The target is a YgjP-like metallopeptidase domain-containing protein, and the sequence shown may be just one domain of it. Its site combines an N-terminal strand and loop with a largely nonpolar helical surface bordered by charged side chains.

Target sequence: MHLLISANISDEYKKKHAYEIARKILSGARLPMLRSKLKELNRTHFNAKFRDVRWKKQLSQWGSCSEGKYINISYRLLFAPDDVLEYVCIHELAHLIEFNHSKRFWKLVSNAMPDYEEKEKWLKENGGTIF

Starting minibinder, 77 residues: DNPDEKPLPPVSEETPKQIFESIVPLLDKIKNMFPPGSTVEITSVRIFQKGNDIHIRITGREIKTGKRFTVRAVIKQ

The two are predicted to dock like this:
């Protein structure tokens, strides 16, 4: 890790450095949990195929699926409640079956998490405050 | 390597915030060790459980001089 630290940096830049360090610690420590969570959710609700899951530095999306069926989860969700993280995992797993946000897609999501709309609401109201 | 330094167990939802909030003062500590405008390289960041508490250890060096440093935080449980 290479980090520039200066006594004249603003509180905002100091907070960014602290976040980068915390993100690196937490992403490493929580990757086994993320893998286990996706495997369990998939086995229970979707029975789809994916290659692996990773934390990804992405700011405009909470989750994505890259070419080759890697599921990416925004590292910002390291700081979100576990049920919000679970919702995003379910959302991306449902995309392995239904590409578009169709009625069938939302049926898959609601079958896996009946209260998913509460998690969407949480992200809308609080997503700007998680790093 | 140290038998008293155990891996972090599966953690509560509050632990990520506690880790972040503990790192901010460590960055202030590092800044106060070196002249303004200094650049440091963080070479190791470790988090571990020791006893009932969470420990963070950051080691590094100042780029120009190679002077090494270690800073520590304890998150009480």
């Amino acid at each position: 890790m290479h980090l520039l630290i200066s006594a004249n940096i603003s509180d905002e830049y100091k907070k960014k450095h602290a976040y980068e360090i915390a993100r690196k610690i937490l992403s490493g420590a929580r990757l086994p949990m993320l893998r286990s969570k996706l495997k369990e959710l998939n086995r229970t609700h979707f029975n789809a195929k994916f290659r692996d899951v990773r934390w990804k530095k992405q700011l405009s999306q909470w989750g994505s699926c890259s070419e080759g069926k890697y599921i990416n989860i925004s590292y910002r969700l390291l700081f979100a409640p576990d049920d919000v993280l679970e919702y995003v995992c379910i959302h991306e797993l449902a995309h392995l079956i239904e590409f578009n946000h169709s009625k069938r897609f939302w049926k898959l999501v609601s079958n896996a998490m009946p209260d998913y709309e509460e998690k969407e609401k949480w992200l809308k109201e609080n997503g700007g405050t998680i790093f | 390597d140290n038998p008293d330094e155990k891996p972090l167990p599966p953690v509560s939802e509050e632990t990520p915030k506690q880790i972040f909030e503990s790192i901010v003062p460590l960055l202030d500590k590092i800044k106060n060790m070196f002249p303004p405008g200094s650049t440091v390289e963080i070479t190791s960041v470790r988090i571990f459980q020791k006893g009932n508490d969470i420990h963070i250890r950051i080691t590094g060096r100042e780029i120009k001089t190679g002077k090494r440093f270690t800073v520590r935080a304890v998150i009480k449980q």

All structures and binding effects described here come from computation rather than experiment. The binder lays its first helix against the target's helices and its first strand beside the target's N-terminus. Each design is made from and compared with the reference, the best design so far.

The edit p.Ile19Thr is expected to reduce affinity. Ile19, in the binder's helix, rests against target Leu26, whereas the threonine variant cannot be placed reliably. A smaller, more polar side chain probably covers that leucine poorly.

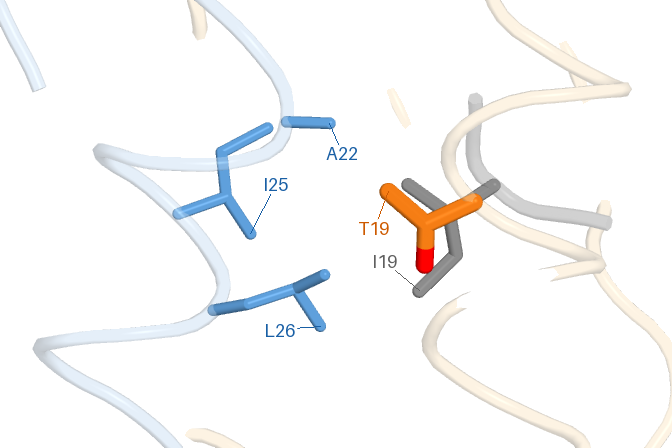
The edit p.Ile19Thr near target Ala22, Ile25 and Leu26, with the old side chain gray, the new one orange and target residues blue. Dashes in these pictures mark polar contacts in a single prediction; a bond that most other predictions lack is treated as absent in the text.

With p.Glu41Tyr, predicted binding is essentially unchanged, and the reference stays. Glu41, on the binder's strand, lies against target His2. Tyrosine keeps that contact and adds a hydrogen bond to it, which may do little more than replace bonds to water.

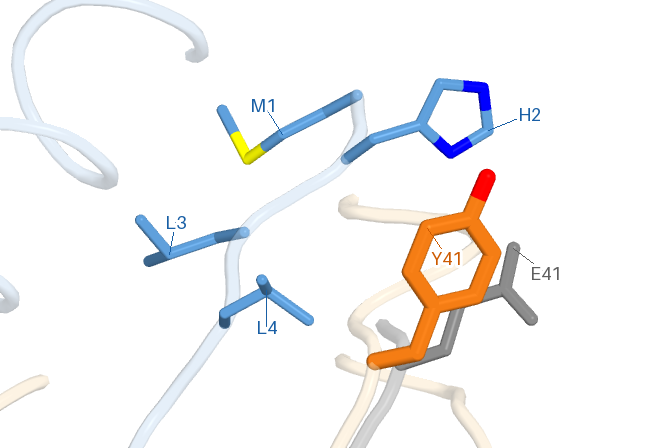
The edit p.Glu41Tyr beside target Met1, His2, Leu3 and Leu4.

The design p.Ile19Glu/p.Glu41Asp ranks worse and yields no dependable model of the complex. It puts a charge where the binder met target Leu26 and shortens the side chain facing target His2. Burying a carboxylate is a plausible cost, but the two effects cannot be separated.

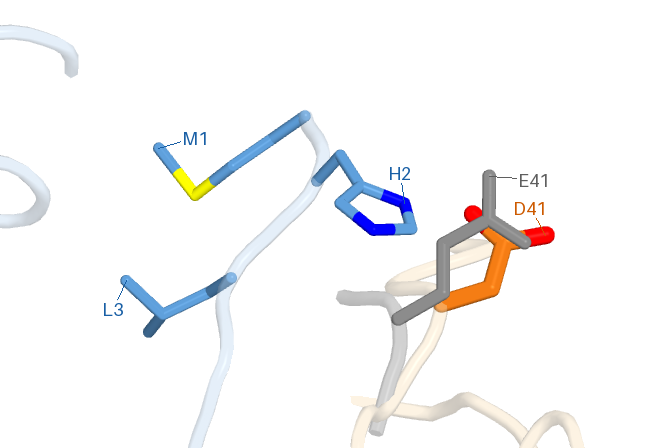
The edit p.Glu41Asp near target Met1, His2 and Leu3, with the variant laid onto the earlier design's pose.

Predicted binding is reduced by p.Glu13His/p.Phe20Asn. In the reference, binder Glu13 touches target Pro81 and Asp82, while binder Phe20 nestles among target Lys15, Ala18, Tyr19 and Phe131. The variant's placement is uncertain. Losing the broad aromatic surface seems the likelier cause, although the histidine may contribute.

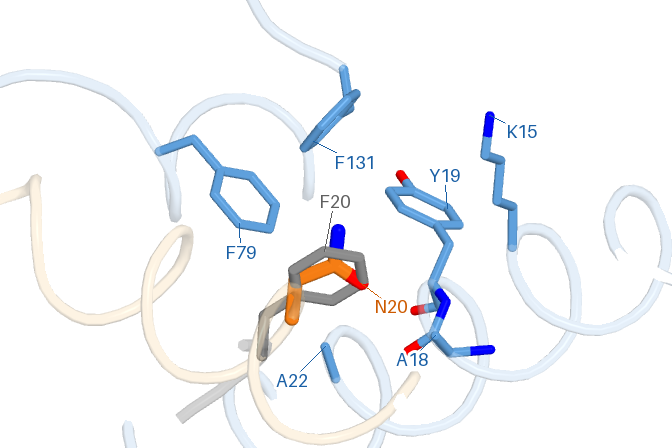
The edit p.Phe20Asn among target Lys15, Ala18, Tyr19 and Phe131.

The edit p.Ile19Phe ranks worse. Although phenylalanine is hydrophobic, the contact with target Leu26 gives way to no well-defined binding arrangement. Together with the threonine result, this suggests that the position depends on shape as well as nonpolar character.

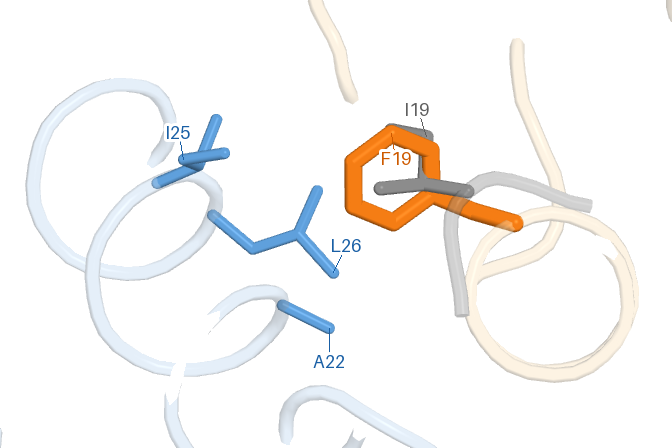
The edit p.Ile19Phe opposite target Ala22, Ile25 and Leu26.

Lower affinity is expected for p.Leu27Val/p.Pro36Ser, whose position on the target is unresolved. Binder Leu27 ordinarily meets target Lys14, His17 and Ala18, and binder Pro36 grazes target Ala7 and Asn8. Valine is shorter and less suited to a helix, while serine may loosen the proline's loop. Either could explain the loss.

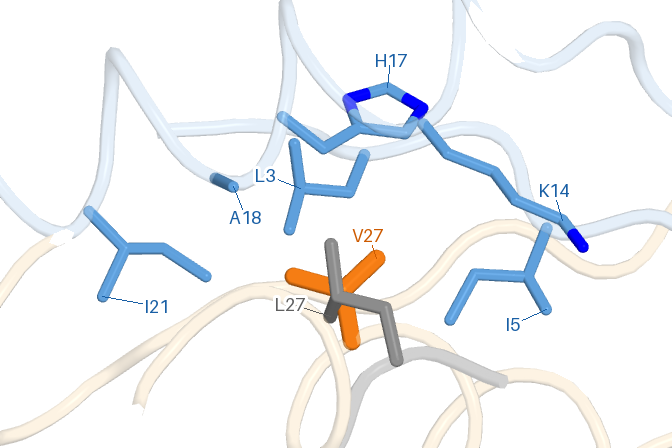
The edit p.Leu27Val near target Lys14, His17, Ala18 and Ile21.

The edit p.Lys31Ser ranks better and enters the reference. Lys31, in the binder's helix, presses against target Ala7, whereas serine only brushes target Ala7 and Asn8. A small residue may let the binder settle more easily against this stretch of the target.

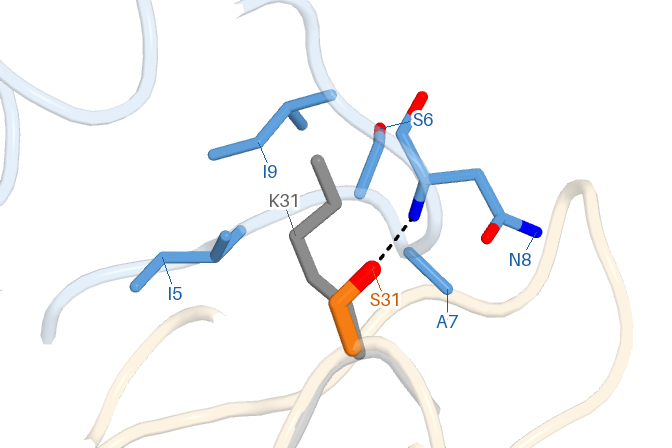
The edit p.Lys31Ser beside target Ala7, Asn8 and Ile9.

For p.Pro16Lys/p.Ile42Met, predicted binding is reduced. Binder Pro16 sits against target Leu26 and Phe79. Lysine instead forms a salt bridge with target Asp82 and a hydrogen bond to the Ala80 backbone, but approaches the target's positive Arg30. On the binder's strand, methionine still touches target Leu3, trades Ile5 for Ile21, and moves its backbone hydrogen bond from target Leu3 to Met1. Lost packing, repulsion or altered strand pairing could outweigh the new bonds.

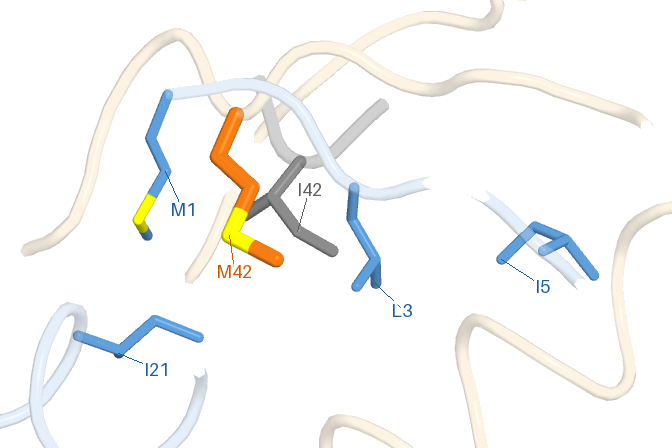
The edit p.Ile42Met among target Met1, Leu3, Ile5 and Ile21.

The edit p.Asp28Gln is expected to reduce affinity sharply. Asp28, in the binder's helix, forms a salt bridge with target Lys14, and with neutral glutamine no trustworthy pose emerges. The charge pair appears to be an important anchor.

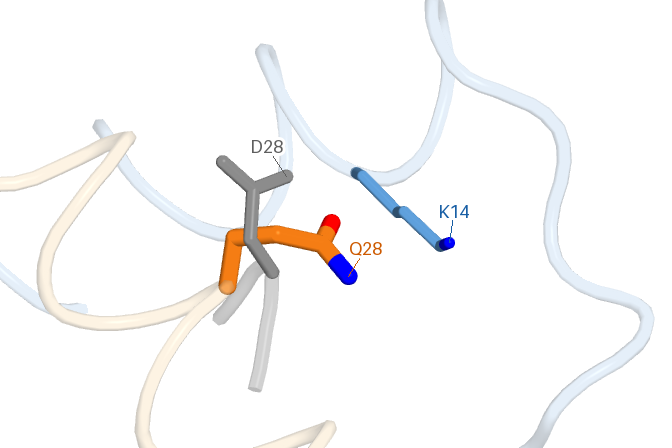
The edit p.Asp28Gln facing target Lys14.

With p.Phe20Tyr/p.Val40Leu, predicted binding is improved, and both edits are carried forward. Tyrosine keeps the ring's contacts with target Lys15, Ala18 and Tyr19 and reaches Phe131, which the preceding reference no longer touches from this position. Binder Leu40 retains the packing and backbone hydrogen bond with target Ile5 and extends to Ala7. Binder Thr43 also gains a backbone bond to target Met1. Fuller packing at either edited position could account for the gain.

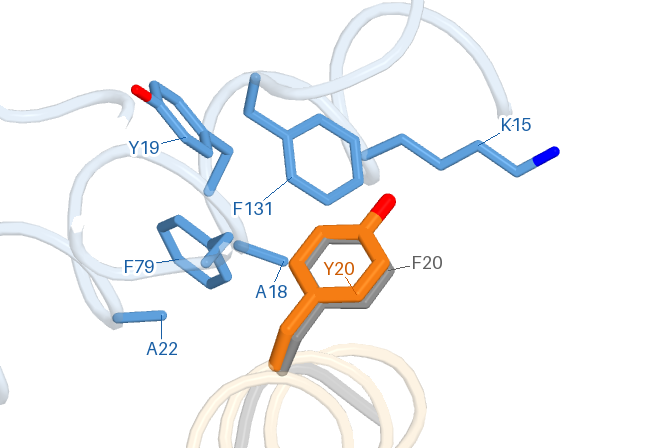
The edit p.Phe20Tyr among target Lys15, Ala18, Tyr19 and Phe131.

The pair p.Phe34Val/p.Glu41Gln ranks worse. Binder loop residue 34 skims target Ala7 either way, and glutamine preserves glutamate's hydrogen bond to target His2 and contact with Leu4. These contacts do not explain the result, although binder Ser31 loses a hydrogen bond to the backbone of target Asn8.

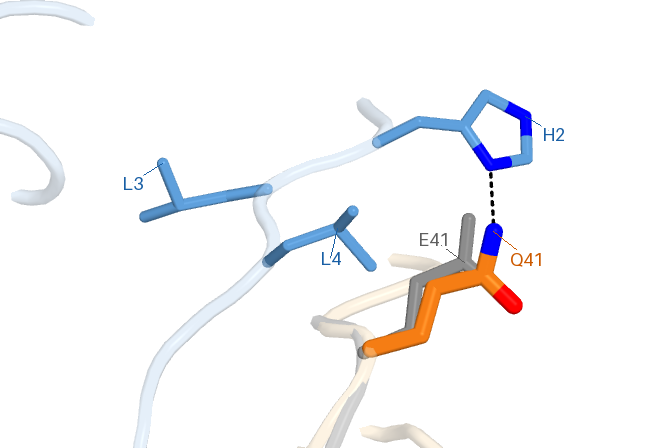
The edit p.Glu41Gln beside target His2, Leu3 and Leu4.

The design p.Asp28Ile/p.Glu41Asp ranks far worse. Isoleucine gives up the salt bridge to target Lys14 and finds no lasting contact, while binder Asp41 still engages target His2 and Leu4. The binder shifts, its Tyr20 leaving target Ala18 for Ala22 and Arg23. Given the glutamine result at position 28, the missing charge pair is the likelier cause.

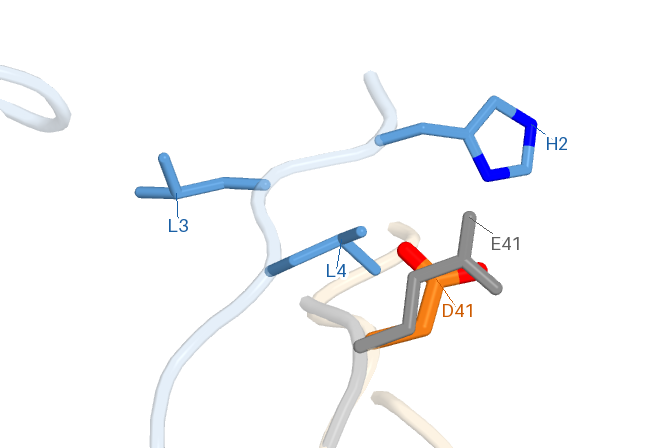
The edit p.Glu41Asp near target His2, Leu3 and Leu4, with the old binder laid onto the new pose.

Together, p.Glu13Gly/p.Ile23Leu are expected to enhance affinity, and this design becomes the reference. Glycine gives up contact with target Pro81 but removes a negative charge near target Asp83. Leucine touches the same target residues as isoleucine: Ala18, Ile21 and Ala22. Binder Val11 and Ser12 gain hydrogen bonds to target Arg30 and Asp82, respectively, while binder Ile19 loses packing. Relief of repulsion and leucine's preference for helices are both plausible contributors.

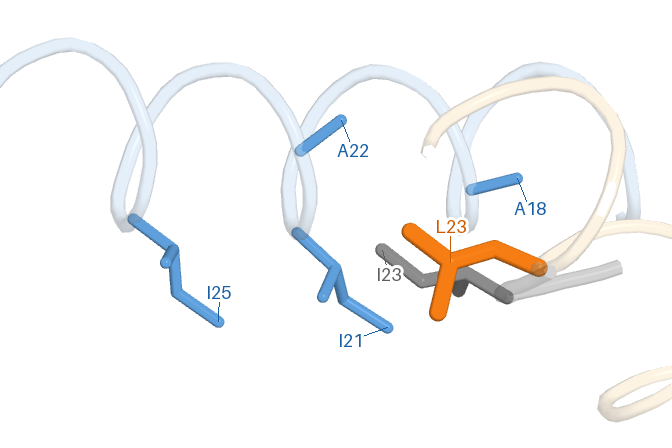
The edit p.Ile23Leu against target Ala18, Ile21, Ala22 and Ile25.

The edit p.Leu8Asn leaves predicted binding about level and is not retained. Leu8, in a binder loop, touches target Ala29, whereas asparagine has no consistent partner. Some hydrogen bonds elsewhere disappear, but binder Val11 gains packing against target Leu26 and Arg30, perhaps in compensation.

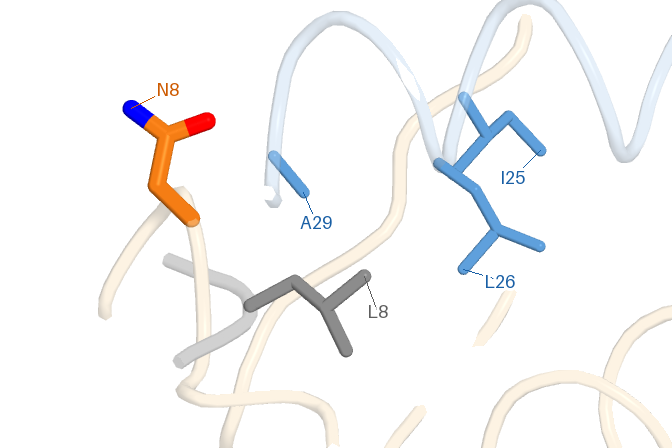
The edit p.Leu8Asn near target Ile25, Leu26 and Ala29.

Predicted binding is greatly reduced by p.Pro10Glu/p.Lys17Glu. Binder residue 10 still meets target Met33, and binder residue 17 remains at the fringe of target Phe79, so the direct contacts explain little. A looser loop or added negative charge might underlie losses elsewhere, including the bond from binder Ser12 to target Asp82.

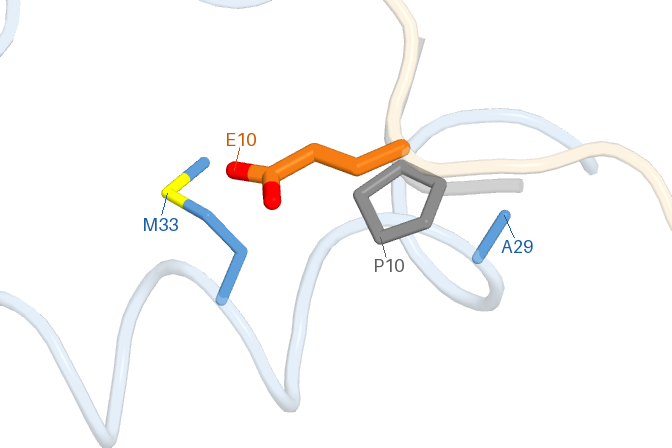
The edit p.Pro10Glu beside target Ala29 and Met33.

The edit p.Pro16Ala ranks better and is kept. Alanine rests on target Phe79 as proline does. Binder Ile19 regains target Leu26, and the backbone of binder Gly13 bonds to target Asp82, though some other contacts lapse. Alanine may let the early part of the helix seat more comfortably while remaining small and nonpolar, unlike lysine.

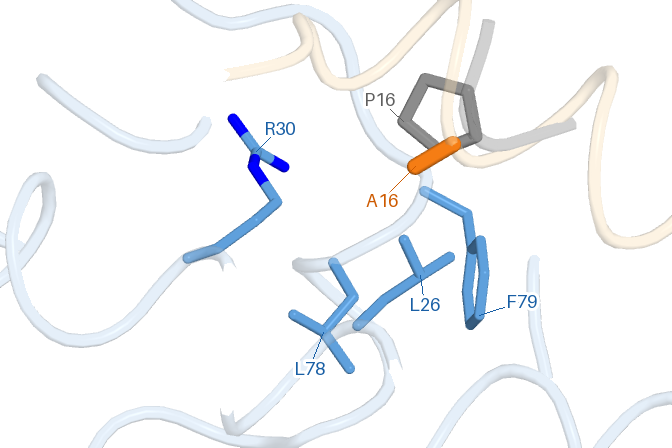
The edit p.Pro16Ala near target Leu26, Arg30, Leu78 and Phe79.

The best design overall carries p.Glu13Gly/p.Pro16Ala/p.Phe20Tyr/p.Ile23Leu/p.Lys31Ser/p.Val40Leu. It ranks far better than the start, and its interface is predicted with confidence.

Final sequence: DNPDEKPLPPVSGETAKQIYESLVPLLDKISNMFPPGSTLEITSVRIFQKGNDIHIRITGREIKTGKRFTVRAVIKQ

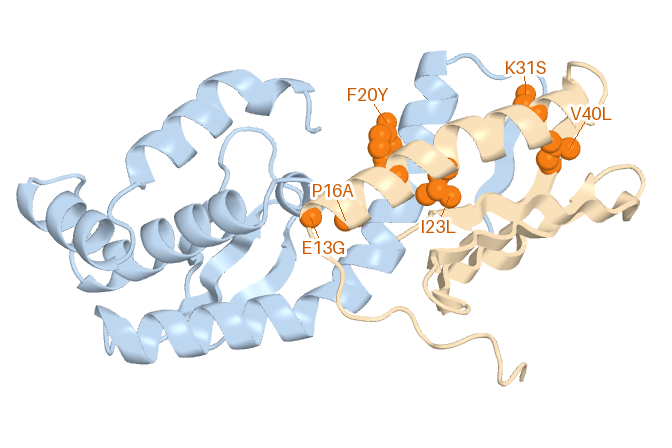
The whole final complex, with the target pale blue, the binder pale orange and side chains that differ from the start as orange spheres.

For this target, the predictions favor a binder helix with a closely fitted nonpolar face: small Ala16 on target Phe79, aliphatic Ile19 on target Leu26, aromatic Tyr20 by target Tyr19 and Phe131, and Leu23 and Leu27 over target Ala18 and Ile21. They strongly favor acidic Asp28 on the binder opposite target Lys14, and prefer a small, polar binder residue at 31, where serine bonds to the backbone of target Asn8 and Ile9. The favored binder strand pairs its backbone with the target's N-terminal segment through residues 38, 40, 42 and 43, while its hydrophobic Leu40, Ile42, Val45 and Ile47 cover target Leu3, Ile5, Ile21 and Ile25.

On the binder, the predictions argue against removing the charge at 28 or placing a polar or aromatic residue at 19. Less directly, since these edits come in pairs, they also disfavor acidic residues at 10, 13 and 17, lysine at 16, and smaller side chains at 20 and 27.